Shaping a small binder for a bacterial deaminase-reductase domain

The surface this binder covers is a patchwork of helices and loops, with aromatic and other greasy side chains set among charged ones. It belongs to a bifunctional deaminase-reductase C-terminal domain-containing protein from the Terrabacteria group, and the binder is a 64-residue minibinder with three helices. Every structure here is computed, and every verdict on binding comes from a prediction rather than an experiment.

Target sequence: MGTVEANISMSLDGFVTGPDLERYPGLGRGGEILHAWTGERRAMDLAMGEERQIAGSVITSRRIFDDTDGWAAENGFFKLPVFVLTHRAHPVVVTGETTFTFVTGGIREAVDAAQAAAGHRVVHIMGGAGVIQQALAAGLVDELFLHVAPVLLGGGTRLFEHLDRVISLERAEVVESRYSTHLRYRVLR

Starting binder: SPRRRRLLRELIRALKEAARRGEAPIDGLVELARTKDDPEEIEMVRALYHIVIDAGVPDFDFFR

A model of the two together, with the target as the first chain:
Amino acid sequence: MGTVEANISMSLDGFVTGPDLERYPGLGRGGEILHAWTGERRAMDLAMGEERQIAGSVITSRRIFDDTDGWAAENGFFKLPVFVLTHRAHPVVVTGETTFTFVTGGIREAVDAAQAAAGHRVVHIMGGAGVIQQALAAGLVDELFLHVAPVLLGGGTRLFEHLDRVISLERAEVVESRYSTHLRYRVLR
Amino acid sequence: SPRRRRLLRELIRALKEAARRGEAPIDGLVELARTKDDPEEIEMVRALYHIVIDAGVPDFDFFR
Repeated sequence: MGTVEANISMSLDGFVTGPDLERYPGLGRGGEILHAWTGERRAMDLAMGEERQIAGSVITSRRIFDDTDGWAAENGFFKLPVFVLTHRAHPVVVTGETTFTFVTGGIREAVDAAQAAAGHRVVHIMGGAGVIQQALAAGLVDELFLHVAPVLLGGGTRLFEHLDRVISLERAEVVESRYSTHLRYRVLR
Repeated sequence: SPRRRRLLRELIRALKEAARRGEAPIDGLVELARTKDDPEEIEMVRALYHIVIDAGVPDFDFFR
């Protein structure tokens, strides 16, 4: 079965958005620096790596699905099975080569379905601190890939919250770029 | 909203075209923003960019 990877940008003090999203839409006050590394193609190429980027399926939140209107693509954005974690049932959405399946049974059900669909390929958990927190808490994340920006946001949405135990990590890779330190950790069980 | 939906479609297209040219995702945002003269649309496109990036768009498998 393929690995489960969480991949997200955060501040040095652990926030994935700055505060005050109503006044500062997108990433909150000061949060835009979290994505500055995406302006450097070399840093992106190093961070992404061709082998690591063979995703077989995706897990995302209902909020991100709604906010992007299913990534607004006529043929789908991913061209992969996508599992949307939600409390509210919704019929399967097929957009070109992309299928959105809405999972109401919780994070373990979403991971099980995503791994079945991915086979030996990577399951990519996209965005939403809440989805990542649930997957970490359930012991379902194999790797963390963190893009750490040189900023202290002091508030916003915490990436690492609601964990009820110590989770040990093993450092797998560190890549430095102008706007970020890219950290890959294997999650020890 | 139809306006937000339209801008998101335009943004995804711009990011895909930047990727095809071997450019960074931000270059797609910049090119799209230059076509807008409404400050509210520019701000919305920037906000949408960050939501899309956070959702994993820099993972270039999605553009191939």

At the outset, the binder's first helix lies along target residues Asp67 to Phe77, its middle meets Gly39 to Met44, and its third helix reaches His35, Thr38 and Trp71. Each trial mutates the binder and is compared with the parent sequence, the best design so far. Mutations come in groups, so explanations for any one of them are inferences.

What do R9S, E23N, L48Q and Y49L do? Prediction: the variant binds much more weakly. It cannot be placed reliably, so only the old contacts offer clues. Binder Arg9 rests against target Ala72, and binder Tyr49 hydrogen-bonds to target Thr38, which a leucine side chain cannot do.

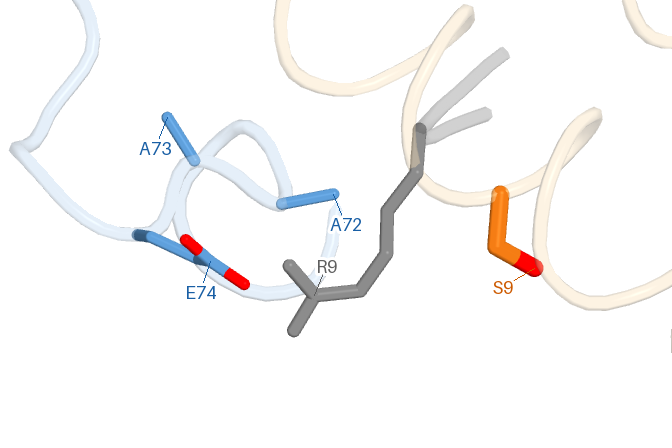
R9S laid onto the parent's pose near target Ala72, Ala73 and Glu74, with the old side chain gray, the new one orange and target residues blue. These views use one predicted model apiece and draw its polar contacts as dashes; the discussion ignores those that don't recur across predictions.

How about L8I, I12P and E43R? Prediction: they diminish binding, and the pose is uncertain. In the parent, binder Leu8 touches target Thr68 and Ala72, while binder Ile12 meets target Phe77. Proline lacks the backbone hydrogen a helix needs and may distort this stretch.

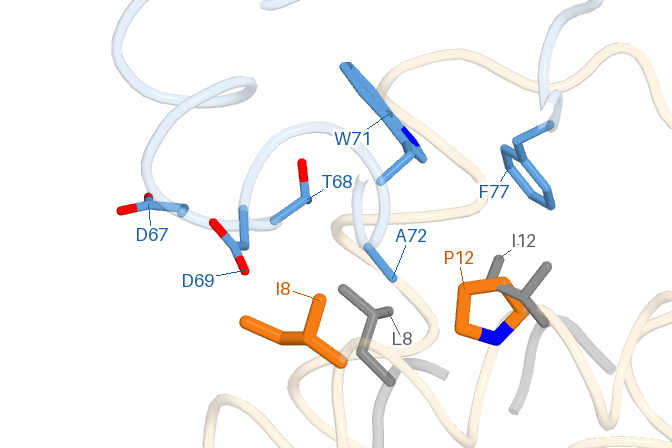
L8I and I12P with target Thr68, Trp71, Ala72 and Phe77.

What follows from R5N, P25Y, Y49Q and F62M? Prediction: binding is far weaker, with no dependable pose. Asparagine cannot keep binder Arg5's salt bridge to target Asp69. The other mutations replace the binder rings that meet target Met44, Thr38 and Phe77.

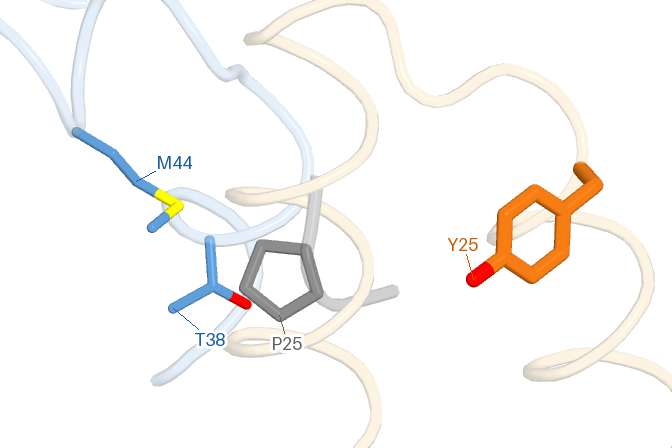
P25Y laid onto the parent's pose beside target Thr38 and Met44.

How does the binder fare with R9L, D54E, A55R and F60E? Prediction: it binds much more weakly, and its position is unresolved. Binder Ala55 sits against target Trp71, where a long, charged arginine may not fit. Lengthening binder Asp54 could also upset its hydrogen bond to target His35.

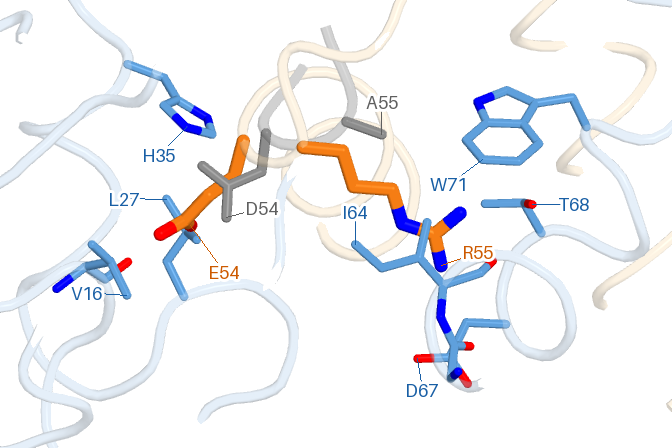
A55R and D54E laid onto the parent's pose near target His35, Thr68 and Trp71.

What happens with A19H, A24L, A47G and F62V? Prediction: the binder holds far more tightly, and this becomes the parent sequence. Binder Ala24 rested on target Gly39, whereas the longer leucine also covers Glu40 and Arg41, plausibly burying more surface. Binder His19 and Val62 make no lasting contact, and Gly47 only grazes the target. The pose moves, bringing binder Val52 to target Trp71 and binder Ile53 to target Trp37, while the salt bridge to target Glu32 disappears.

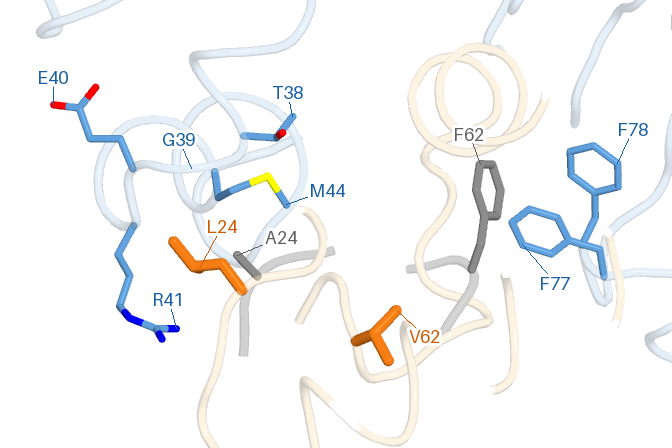
A24L and F62V with target Gly39, Glu40, Arg41 and Phe77.

Where do L8A, I12Q, G47S and I53L lead? Prediction: binding drops sharply, and no pose can be trusted. Alanine shortens the binder side chain against target Thr68 and Trp71, and glutamine puts a polar group by target Phe77. Binder Ile53 fits among target His35, Trp37, Thr38 and Met48, where leucine's different branching may matter.

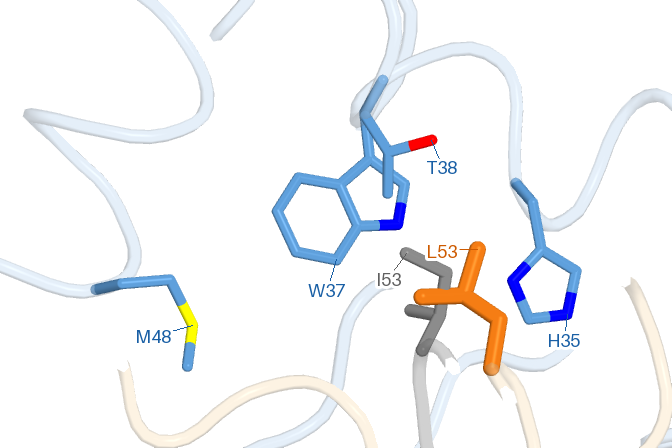
I53L with target His35, Trp37, Thr38 and Met48.

What is the effect of R9E, L24I and V57I? Prediction: they greatly diminish binding. Binder Ile24 no longer covers target Glu40, and binder Ile53 loses target Met48, although binder Ile57 gains target Trp37. Binder Glu9 still touches target Ala73, but its negative charge may sit poorly near target Glu74.

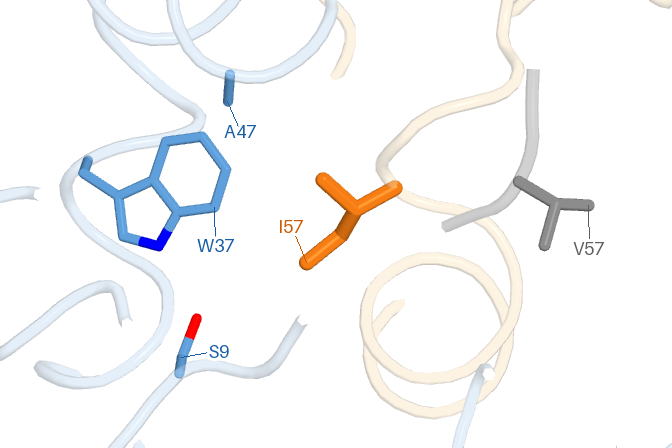
V57I near target Ser9, Trp37 and Ala47, with the old binder laid onto the new pose.

And L8G, H50Y and R64N? Prediction: this variant binds far more weakly. Binder Gly8 has no side chain to offer target Trp71, and binder Tyr50 stays against target His35 without histidine's hydrogen bond. The pose shifts and new hydrogen bonds form to target Ser9 and Lys79, but binder Ile53 leaves target Trp37 and Met48.

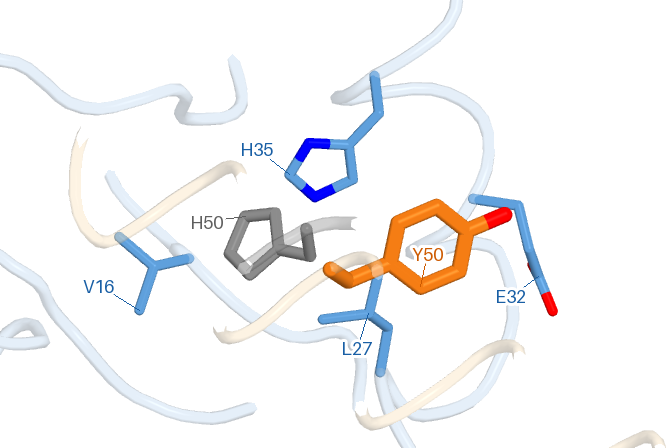
H50Y with target Leu27, Glu32 and His35.

What comes of L8M, G56I, P58G and F63L? Prediction: they boost binding, giving a new parent sequence. Flexible, greasy binder Met8 keeps target Thr68 and Trp71 and adds Ala72. Binder Ile56 takes up target Met48 as Leu63 largely lets go, while binder Gly58 only brushes the surface. The pose shifts too, so the credit cannot be assigned to one mutation.

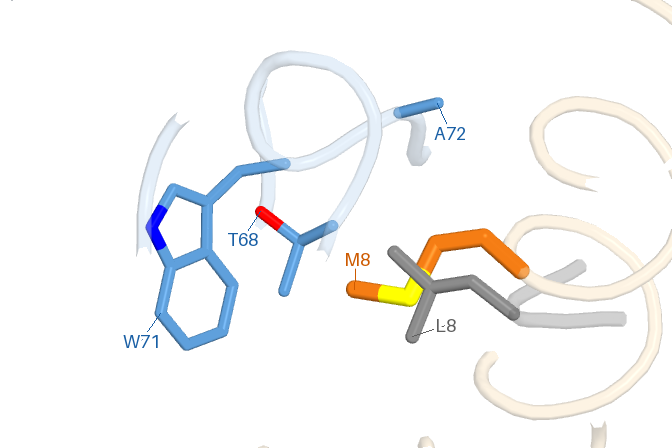
L8M with target Thr68, Trp71 and Ala72.

How do L24D, Y49R and F60L play out? Prediction: binding is much weaker. Binder Asp24 gives up leucine's broad contact from target Gly39 to Met44 and forms no salt bridge with nearby Arg41, suggesting that this spot prefers a nonpolar cover. Binder Arg49 loses the hydrogen bond to target Thr38, and binder Leu60 slips off target Met48.

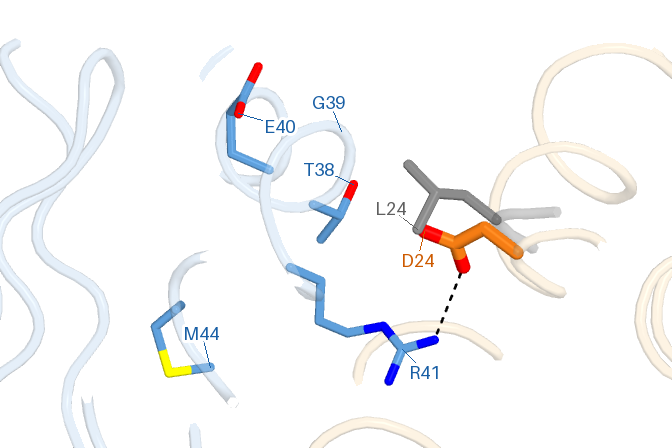
L24D with target Gly39, Glu40, Arg41 and Met44.

What about R4Y, R5M, M8E and I51M? Prediction: the design binds far more weakly and has no reliable placement. The arginines being replaced bond to the backbone of target Asp67 and the side chain of Asp69. Binder Glu8 brings a charge toward target Trp71, and I51M reshapes another contact with that ring.

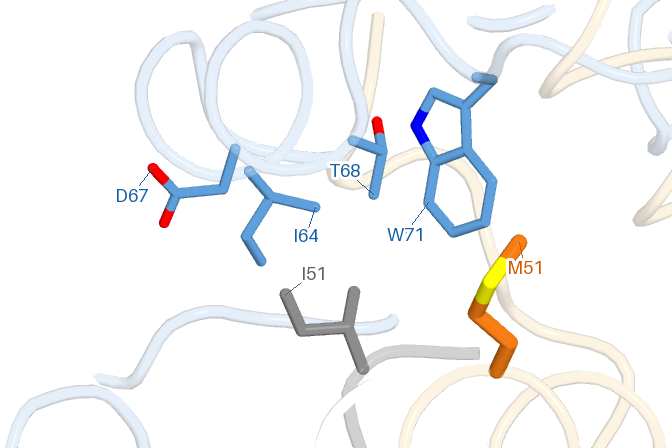
I51M laid onto the parent's pose near target Ile64, Thr68 and Trp71.

What do R5L, L24I and D61E bring? Prediction: a steep fall in binding, with the pose in doubt. Leucine cannot pair with the charge on target Asp69, and isoleucine, branching closer to the backbone, may cover less of the target's Gly39 to Met44 stretch. D61E alters a contact with target Ile54.

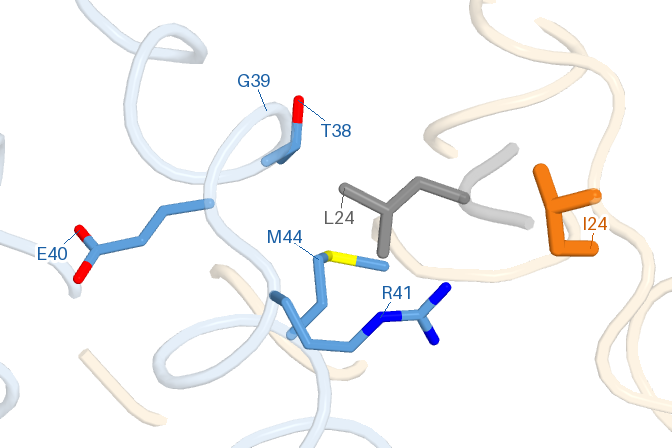
L24I laid onto the parent's pose near target Gly39, Glu40, Arg41 and Met44.

How does the interface respond to R5W, R9Q and V57A? Prediction: binding weakens. Binder Trp5 and Gln9 keep their target neighbours, but the salt bridge to target Asp69 is gone. The smaller binder Ala57 touches target Asn7 and gives up valine's greasy contacts with Trp37 and Met44.

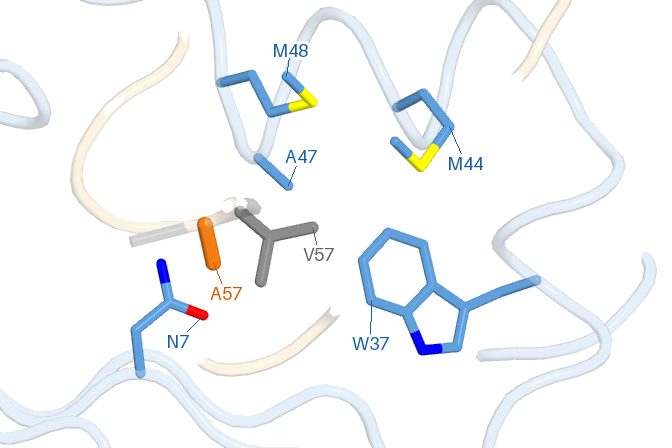
V57A with target Asn7, Trp37 and Met44.

What changes with H19Y, G22K, D54G and A55V? Prediction: they diminish binding substantially. Binder Gly54 loses the hydrogen bond to target His35, and the salt bridge to target Asp69 also breaks. Binder Val55 keeps alanine's neighbours, target Trp71, Phe77, Phe78 and Met126, but may crowd them. Binder Lys22 retains the backbone bond to target Arg41.

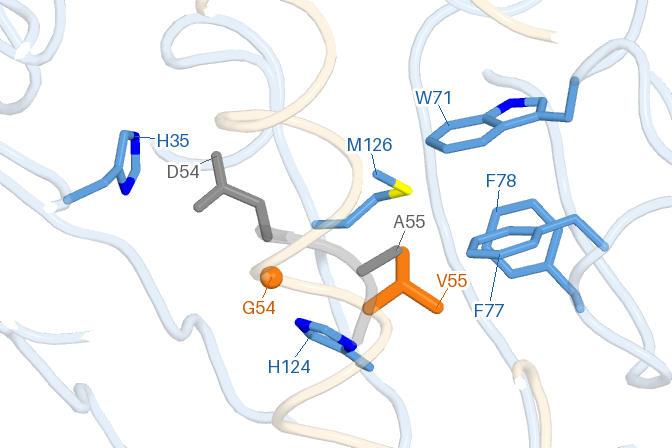
A55V and D54G with target His35, Trp71, Phe77, Phe78 and Met126.

What results from I12Y, P25Q, I53S and G58L? Prediction: the binder holds much more weakly, and no clear pose emerges. Polar groups arrive at binder positions that had nonpolar contacts with target Phe77, Met44 and His35. Binder Leu58 also adds bulk near target His124, where room may be limited.

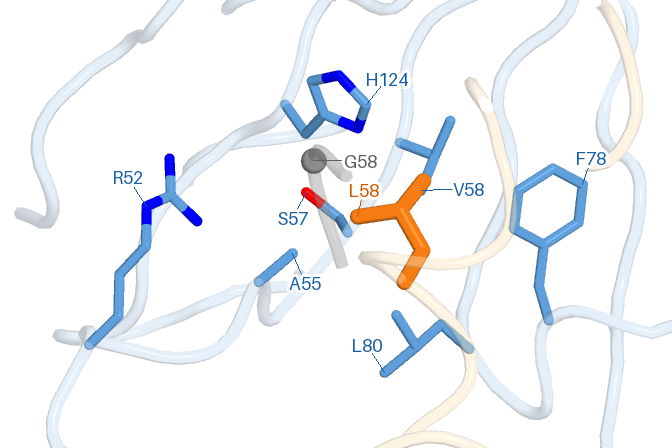
G58L laid onto the parent's pose near target Ala55, Phe78 and His124.

How do I26L, L48T and V62I compare with the parent? Prediction: the variant binds more weakly. Binder Leu26 gains target Gly39, and binder Ile62 keeps target Phe77 and Phe78, which valine reaches in this parent. Binder Thr48 loses only a glancing touch, and binder Asp61 leaves target Ile54. These modest changes do not clearly explain the result.

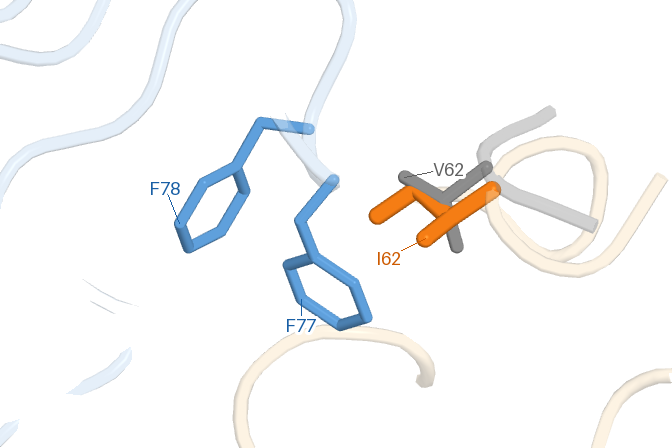
V62I with target Phe77 and Phe78.

What do K16R, M44T and F60P do? Prediction: the design binds more tightly and becomes the parent sequence. Binder Arg16 hydrogen-bonds to the backbone of target Phe77, though it remains near the like charge of target Lys79. Binder Pro60 keeps target Met48 but drops Glu50, and may stiffen the tail, where binder Asp61 gains a backbone hydrogen bond to target Lys79. Binder Thr44 has no lasting target contact.

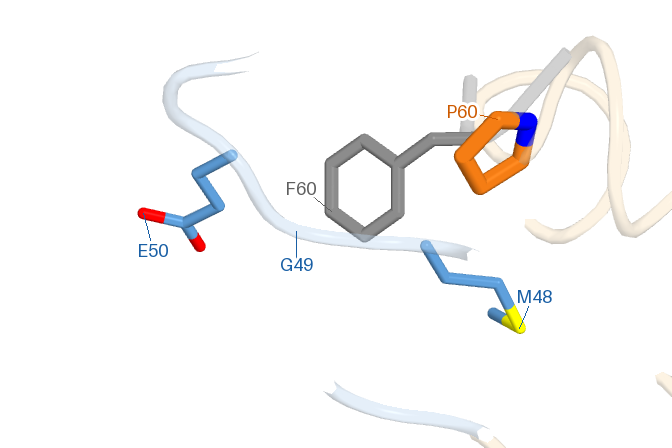
F60P with target Met48, Gly49 and Glu50.

This design is the best overall, with a confidently modelled interface and much tighter predicted binding than the start. It carries A19H, A24L, A47G and F62V, then L8M, G56I, P58G and F63L, then K16R, M44T and F60P.

Final binder: SPRRRRLMRELIRALREAHRRGELPIDGLVELARTKDDPEEIETVRGLYHIVIDAIVGDPDVLR

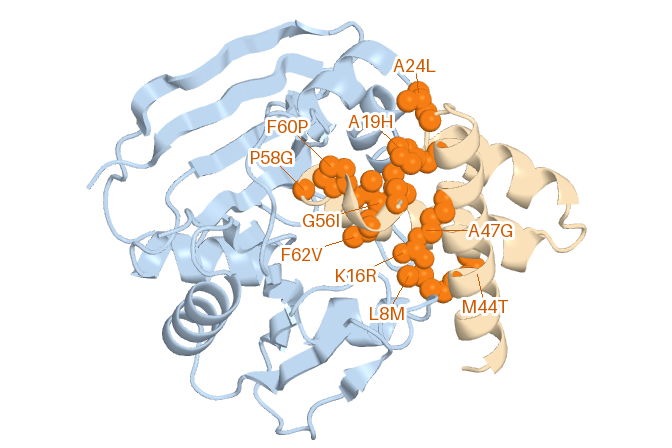
The final complex, with the target pale blue, the binder pale orange and side chains that differ from the start shown as orange spheres.

So what does this target want? The predictions favor nonpolar side chains of the right size around target Trp71, Phe77 and Phe78: binder Met8, Ile12, Val52, Val62 and a small Ala55. They also favor binder Leu24 and Pro25 over the target's Gly39 to Met44 stretch, with binder Ile53, Ile56, Val57 and Pro60 covering the patch formed by target His35, Trp37, Met44 and Met48.

Polar contacts frame these patches. The favored designs keep binder Arg4 and Arg5 at target Asp67 and Asp69, binder Tyr49 at target Thr38, and binder His50 and Asp54 at target His35, and the best adds binder Arg16 at the backbone of target Phe77. No mutation was tested alone, but the predictions argue against removing those bonds, putting proline in the middle of the first helix, adding charge at binder positions 8 or 24, or enlarging position 55. Even swaps between leucine and isoleucine appear only in variants predicted to bind more weakly, so shape seems to matter here as well as greasiness.